The target is a PqqD family protein from Priestia megaterium.

Target sequence: MNFQTSQNVVFTETDGEAVVLDIESGIYFGLDEVGVDIWKLIEQHGSSDKVKKNMLKMYDVQEEVLEVQLHTFLESLLEKGLITSV

Starting nanobody, numbered sequentially along the chain: QVQLQESGGGLVQAGGSLKLSCTASGLTISTYNMGWFRQIARKKREFVASISSGGGRTNYLDSVKGRFIISRDDAKNTLYLQMNSLKPEDTAVYYCAAWMPFTRPDSGYGVDYWGQGTQVTVSS

A model of the two together, with the target as the first chain:
């Protein structure tokens, strides 16, 4: 599945965490350190499989656990309009 | 349909203990961060405690640290809050919350699902 970050989003990183603001809707929320890595991987690769593979290299986590967590996260971002499928 | 249902609230004397439970239906909590917020009348919901998906990371409001213990039992689809050494200042409605992994739910925004709340009253 392929994604890109919305052009309406401002991403501001501080101390390894970030705030994401949709300038059109005014929706605002935070990403923890792992969420920041995922966001950057979406921007770099745009593929959920590539994001997963990179995350497995960066973190000591079971692939099955990460796959479900990543799916939940990406679907929520899609629903909020913060990423789009391409 | 997702429902988070809290239980275990009530009236307790200062210094006492309560254990809150939150059981989910329509949602498998194992992939969500879970937490407790509390609300004193007409104020914003205040973060109390959180536990990450998988249970490896917990965070607490400074004023409850060392007194409250959050835990989760994903097999029972249930979140817990053990509240010890209760003070009158802990009196509030306590809400169970679930939010997507990899995010921070400051002051309650970013929460995907809320429970209905359970009253905790601590008498002096």
């Amino acid at each position: 599945m392929n994604f890109q970050t919305s052009q309406n989003v401002v991403f501001t990183e501080t101390d390894g965490e970030a705030v994401v603001l949709d300038i059109e809707s005014g929706i605002y929320f935070g990403l923890d350190e792992v969420g920041v890595d995922i966001w950057k991987l979406i921007e770099q690769h745009g593929s959920s499989d590539k994001v997963k593979k990179n995350m497995l290299k960066m973190y000591d986590v079971q692939e099955e656990v990460l796959e479900v967590q990543l799916h939940t996260f990406l679907e929520s971002l899609l629903e909020k309009g913060l990423i789009t499928s391409v | 349909q997702v429902q988070l249902q809290e239980s275990g609230g009530g009236l307790v004397q200062a210094g006492g203990s309560l254990k809150l439970s939150c059981t989910a239906s329509g949602l498998t909590i194992s992939t969500y961060n879970m937490g407790w917020f509390r609300q004193i009348a007409r104020k914003k919901r205040e973060f109390v405690a959180s536990i990450s998906s998988g249970g490896g990371r917990t965070n607490y409001l400074d004023s409850v640290k060392g007194r409250f213990i959050i835990s989760r039992d994903d097999a029972k689809n249930t979140l817990y809050l053990q509240m010890n050494s209760l003070k009158p200042e802990d009196t509030a409605v306590y809400y169970c919350a679930a939010w997507m992994p990899f995010t921070r739910p400051d002051s309650g925004y970013g929460v995907d699902y809320w429970g209905q709340g359970t009253q905790v009253t601590v008498s002096s």

All structures and effects on binding described here are computed predictions, and none has been tested by experiment.

## Variant 1: p.Phe102Val

The first template is the starting nanobody, and the mutation shrinks Phe102 in its CDR3 loop to valine. The template has no reliably modeled binding mode, so the phenylalanine's partners are unknown. Under p.Phe102Val, predicted affinity moves downward. The variant's placement is also uncertain, and no contact can explain the loss.

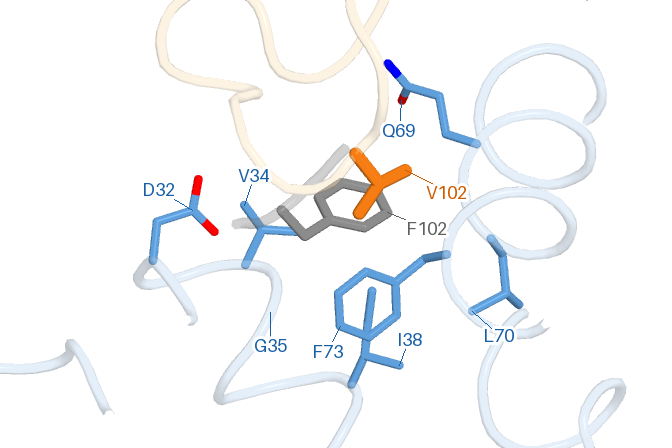
The p.Phe102Val site near target Val34, Ile38 and Phe73, with the old side chain gray, the new one orange and target residues blue. The close-ups each come from a single predicted structure, whose polar contacts are dashed; the discussion ignores those that don't recur across predictions.

## Variant 2: p.Phe102Glu

The same phenylalanine, its partners still undefined, becomes a negatively charged glutamate. In essence, p.Phe102Glu pushes predicted binding downward. The complex remains unresolved, but losses with both a small hydrophobic residue and an acid suggest that the ring matters.

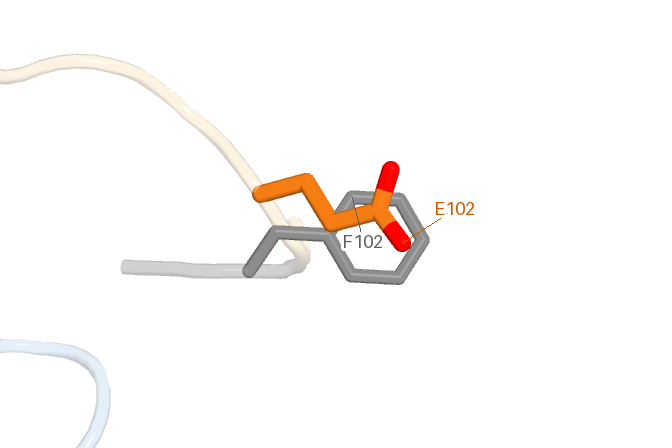
The p.Phe102Glu site, with the old binder overlaid on the new pose and no target residue near enough to draw.

## Variant 3: p.Thr31Ala

Binder Thr31, in CDR1, likewise has no assignable contacts and is trimmed to alanine. Relative to the template, p.Thr31Ala makes the predicted interaction stronger. A credible binding mode emerges, with Ala31 against Thr72 on a target helix. The smaller side chain may let the loop settle closer. This variant becomes the template.

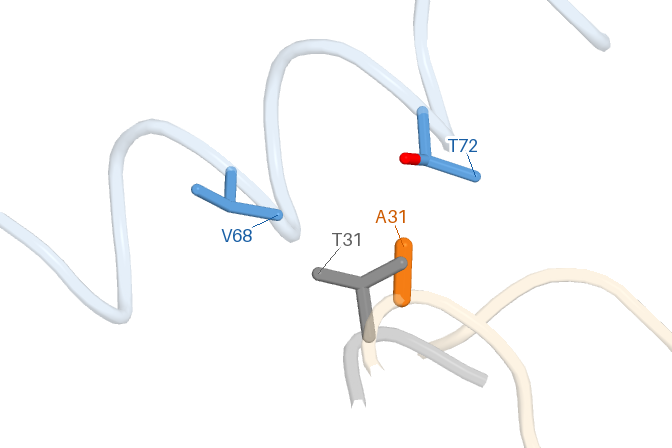
The p.Thr31Ala site beside target Val68 and Thr72.

## Variant 4: p.Asp106Ser

Asp106, in the binder's CDR3, only grazes target Tyr28, and serine removes its charge. The net result of p.Asp106Ser is that predicted binding is essentially unaffected. Ser106 has no persistent partner, so the original contact probably contributes little. The template keeps aspartate.

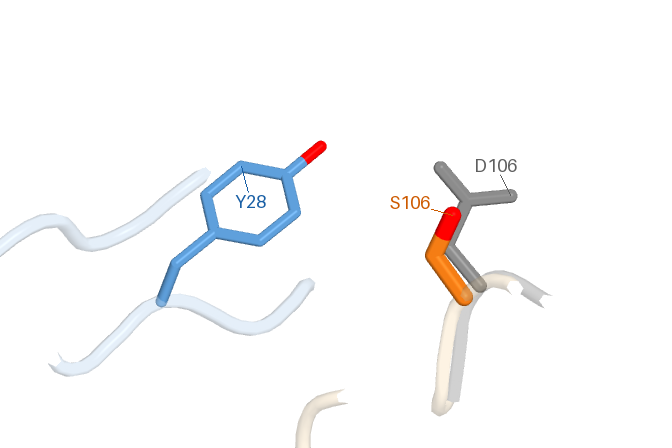
The p.Asp106Ser site with target Tyr28.

## Variant 5: p.Pro101Tyr

Binder Pro101, in CDR3, rests against the helical target residues Gln69 and Thr72 and is exchanged for tyrosine. In short, p.Pro101Tyr is predicted to bind far worse. The model no longer places the nanobody reliably. Proline may hold the loop in a useful shape, or tyrosine may be too bulky to fit against the helix.

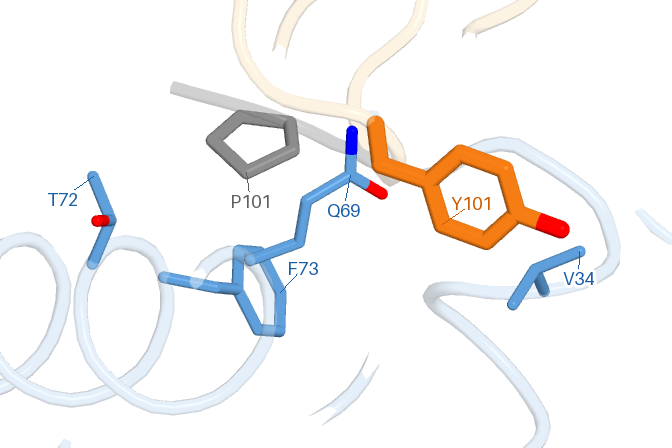
The p.Pro101Tyr site near target Val34, Gln69, Thr72 and Phe73.

## Variant 6: p.Tyr32Thr

Tyr32, in the binder's CDR1, lies against target Thr72 and is replaced by the much smaller threonine. In the model, the p.Tyr32Thr variant appears to bind far less strongly than the template. Its position on the target becomes uncertain, perhaps because threonine cannot cover the surface that the ring does.

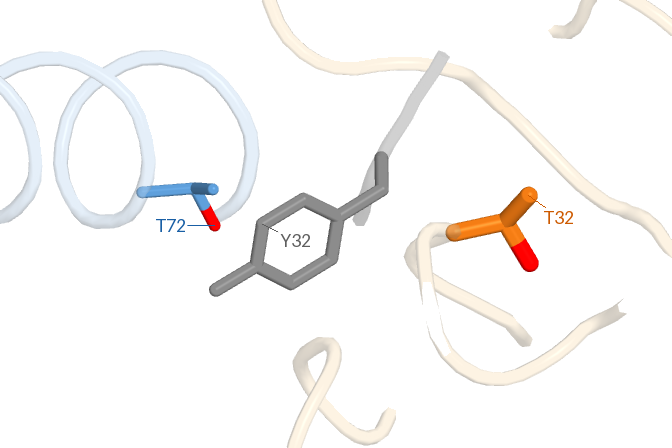
The p.Tyr32Thr site with target Thr72.

## Variant 7: p.Gly55Glu

Binder Gly55, in CDR2, makes no lasting contact with the target, and glutamate adds a charged side chain there. Under p.Gly55Glu, computed affinity moves upward. Glu55 also lacks a stable partner, and binder Ala31 loses its contact with target Thr72, so the contacts do not explain the gain. The mutation joins p.Thr31Ala in the template.

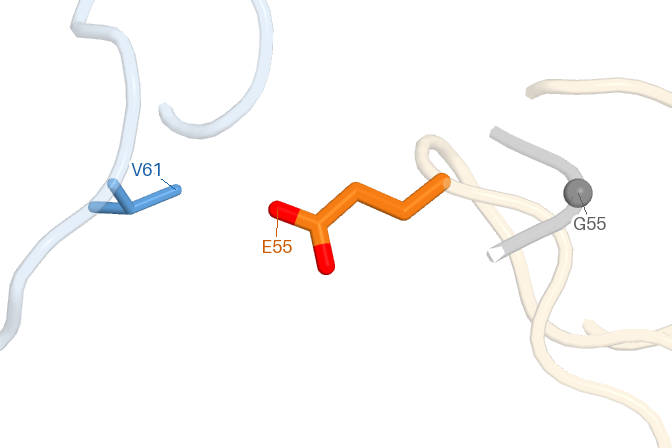
The p.Gly55Glu site near target Val61, with the old binder overlaid on the new pose.

## Variant 8: p.Tyr32Trp

Binder Tyr32, still touching target Thr72, now becomes tryptophan. In essence, p.Tyr32Trp pushes predicted binding upward. Trp32 keeps the same partner, and its broader ring system plausibly covers more of the helix, which would also fit the loss seen with threonine. The mutation is carried forward.

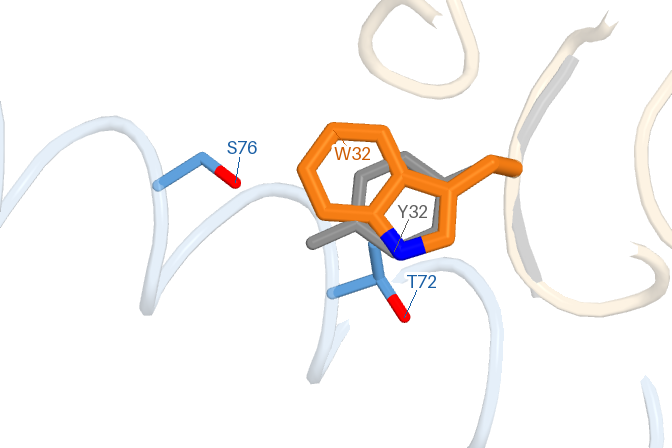
The p.Tyr32Trp site beside target Thr72 and Ser76.

## Variant 9: p.Asp106Ser

Serine replaces binder Asp106 again, this time in the updated template, where the aspartate still just brushes target Tyr28. Relative to that template, p.Asp106Ser leaves the predicted interaction neither clearly stronger nor weaker. The faint contact disappears as before. Agreement across two backgrounds suggests a peripheral position, and the template is unchanged.

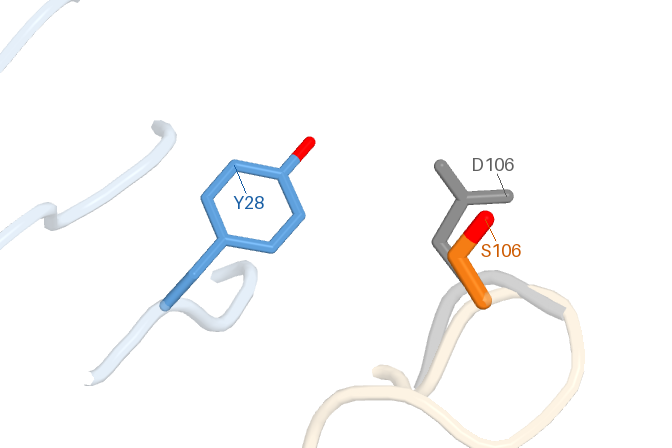
The p.Asp106Ser site in the updated template, with target Tyr28.

## Variant 10: p.Met100Glu

Met100, in the binder's CDR3, nestles among target Phe29, on a strand, and the helical residues Phe73, Ser76, Leu77 and Lys80. It is mutated to glutamate. The net result of p.Met100Glu is much poorer predicted binding. No dependable complex is modeled. Although Lys80 offers an opposite charge, stripping water from a carboxylate among phenylalanines and leucine probably costs too much.

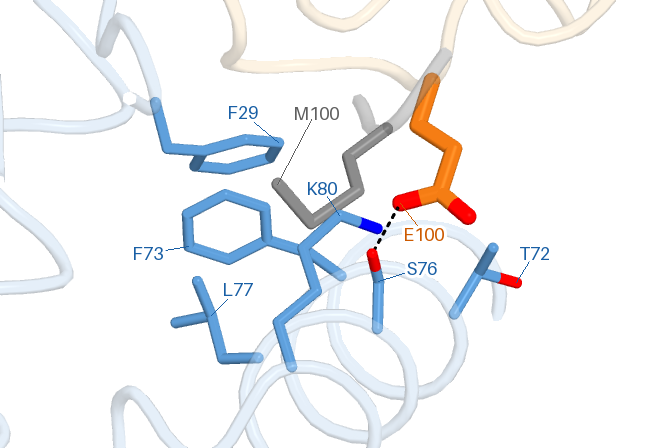
The p.Met100Glu site among target Phe29, Phe73, Ser76, Leu77 and Lys80.

## Variant 11: p.Met100Tyr

Tyrosine next replaces binder Met100 in the same pocket between target Phe29 and the helix bearing Phe73 and Leu77. In short, p.Met100Tyr is expected to bind far worse. The binding mode again becomes doubtful. A rigid ring with a polar tip may be unable to fill a space that the slender, flexible methionine can follow.

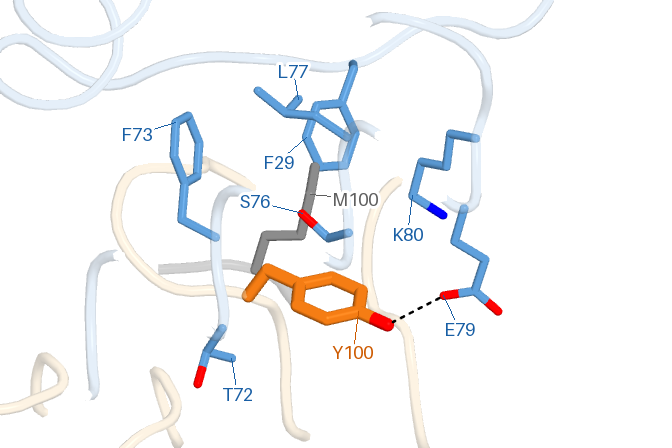
The p.Met100Tyr site among target Phe29, Phe73, Leu77, Glu79 and Lys80.

## Variant 12: p.Met100Gln

Glutamine offers an uncharged side chain of similar length to binder Met100, facing the same target phenylalanines and leucine. The p.Met100Gln variant appears, by prediction, to bind much less strongly than the template. It too cannot be positioned with confidence. Together, the three substitutions suggest that the pocket requires both nonpolar character and a suitable shape.

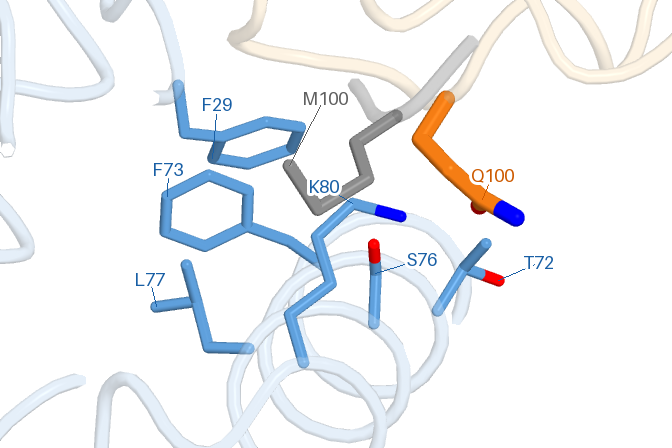
The p.Met100Gln site among target Phe29, Phe73, Ser76, Leu77 and Lys80.

## Variant 13: p.Phe102Ile

In the current template, binder Phe102 sits among target Val34, Gly35, Ile38, Gln69 and Phe73, while its backbone hydrogen-bonds to that of target Asp32. It is changed to isoleucine. Under p.Phe102Ile, predicted affinity falls steeply, and the model loses its defined binding mode. As with valine, hydrophobicity alone seems insufficient. The flat ring probably fills this gap between helices better than any replacement tried.

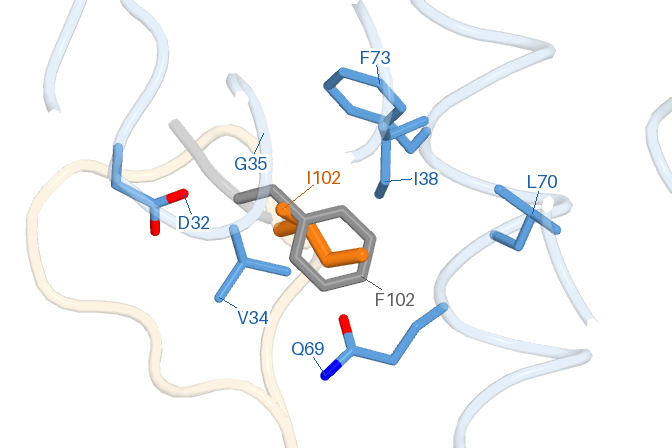
The p.Phe102Ile site among target Asp32, Val34, Gly35, Ile38, Gln69 and Phe73.

## Variant 14: p.Thr103Met

Binder Thr103, in CDR3, touches target Phe29 and Phe73 and is lengthened to methionine. In essence, p.Thr103Met pushes predicted binding sharply downward. No reliable placement survives. Methionine often suits aromatic neighbors, so the difficulty may be limited room, or the loss of threonine's branching and hydroxyl as supports for the loop.

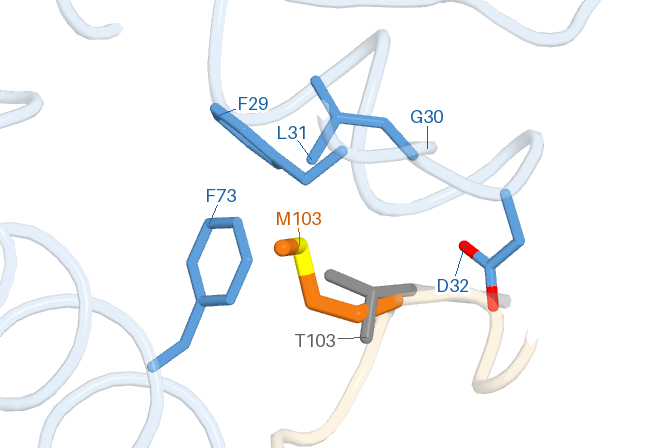
The p.Thr103Met site near target Phe29, Gly30, Leu31, Asp32 and Phe73.

## Variant 15: p.Tyr109Arg

Tyr109, in the binder's CDR3, leans on Tyr28 of a target strand and is exchanged for arginine. Relative to the template, p.Tyr109Arg leaves the predicted interaction about as strong. Arg109 retains the contact, probably because its long chain and planar guanidinium group can also lie along a ring. The template keeps tyrosine.

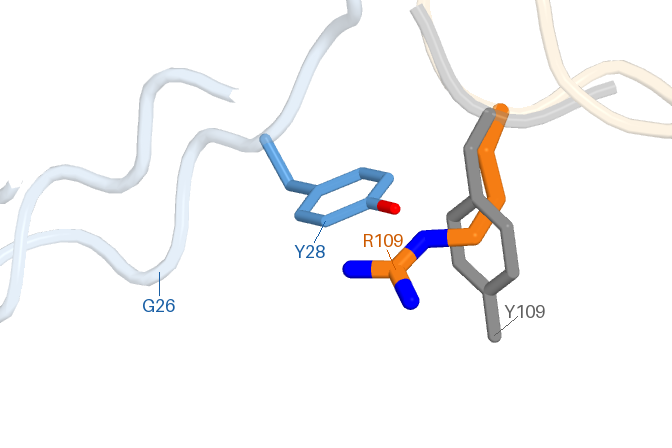
The p.Tyr109Arg site beside target Gly26 and Tyr28.

## Variant 16: p.Asp112Trp

Binder Asp112, late in CDR3, forms a salt bridge with target Lys80, and tryptophan replaces it. The net result of p.Asp112Trp is improved predicted binding. Trp112 spreads across target Ile27, Phe29, Ser76 and Lys80, while binder Met100 gives up its own contact with Lys80. Burying this largely nonpolar patch apparently outweighs a salt bridge that water may already weaken. The mutation enters the template.

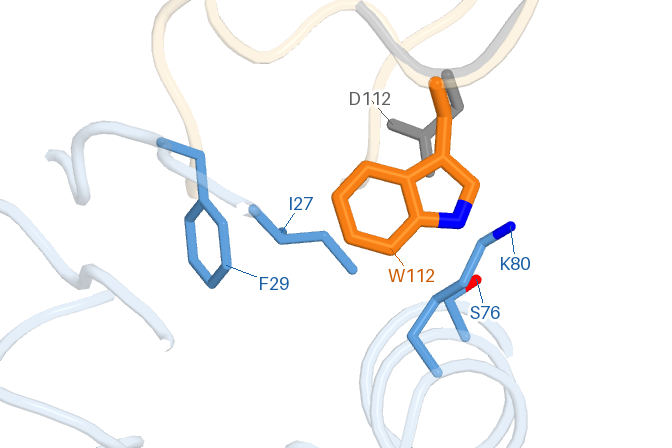
The p.Asp112Trp site among target Ile27, Phe29, Ser76 and Lys80.

## Variant 17: p.Trp32Asp

Binder Trp32, which covers target Thr72, is reduced to a small, charged aspartate. In short, p.Trp32Asp is predicted to bind far worse. The new residue holds no lasting contact, and the interface shifts. Binder Arg104 picks up packing against target Glu17, Gly30 and Leu31, but binder Met100, Phe102 and Trp112 lose target Leu77, Gly35 and Ile27, respectively. A large ring in CDR1 may therefore help keep CDR3 seated.

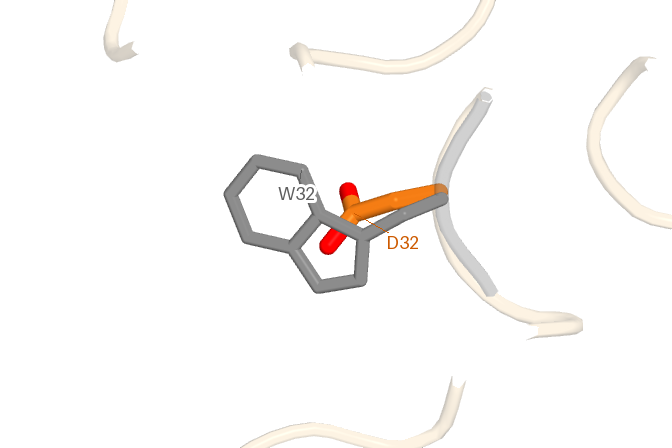
The p.Trp32Asp site, with the old binder overlaid on the new pose and no target residue near enough to draw.

## The resulting design

The best design is variant 16, which carries p.Thr31Ala, p.Tyr32Trp, p.Gly55Glu and p.Asp112Trp. It is predicted to bind far better than the starting nanobody, with a confidently modeled interface.

Final sequence: QVQLQESGGGLVQAGGSLKLSCTASGLTISAWNMGWFRQIARKKREFVASISSGEGRTNYLDSVKGRFIISRDDAKNTLYLQMNSLKPEDTAVYYCAAWMPFTRPDSGYGVWYWGQGTQVTVSS

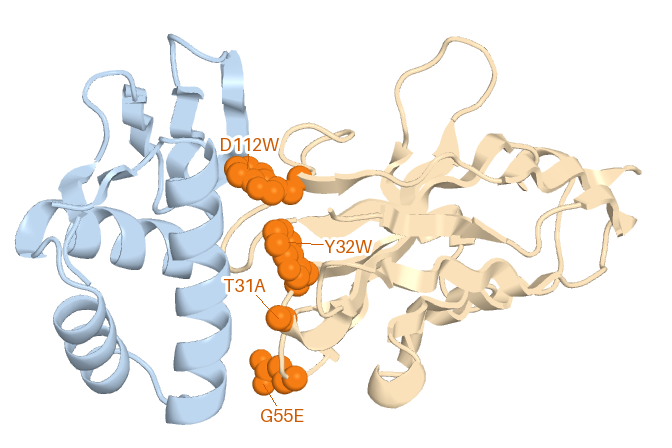
The final complex, with the target pale blue, the binder pale orange and side chains that differ from the start as orange spheres.

The predictions favor a closely fitted CDR3 core on the hydrophobic surface around target Phe29 and Phe73. In the binder, this means a flexible, nonpolar Met100, a conformationally restricted Pro101, an aromatic Phe102 and a compact Thr103. They also favor tryptophan on either side, at binder position 32 against target Thr72 and at 112 over target Ile27 and Phe29.

Polar contacts complete the modeled interface, although no variant tests them directly. Binder Ser53 hydrogen-bonds to target Gln69, and binder Arg104 forms a salt bridge with target Glu17. The backbones of binder Arg104 and Gly110 pair with target strand residues Gly30 and Tyr28, respectively. Binder Ala31 and Glu55 are favored without lasting contacts in the final model, while position 106 tolerates serine and 109 tolerates arginine.

The changes to avoid, according to the predictions, are polar or bulky residues at binder position 100, loss of the ring at 32 or 102, and larger side chains at 101 or 103.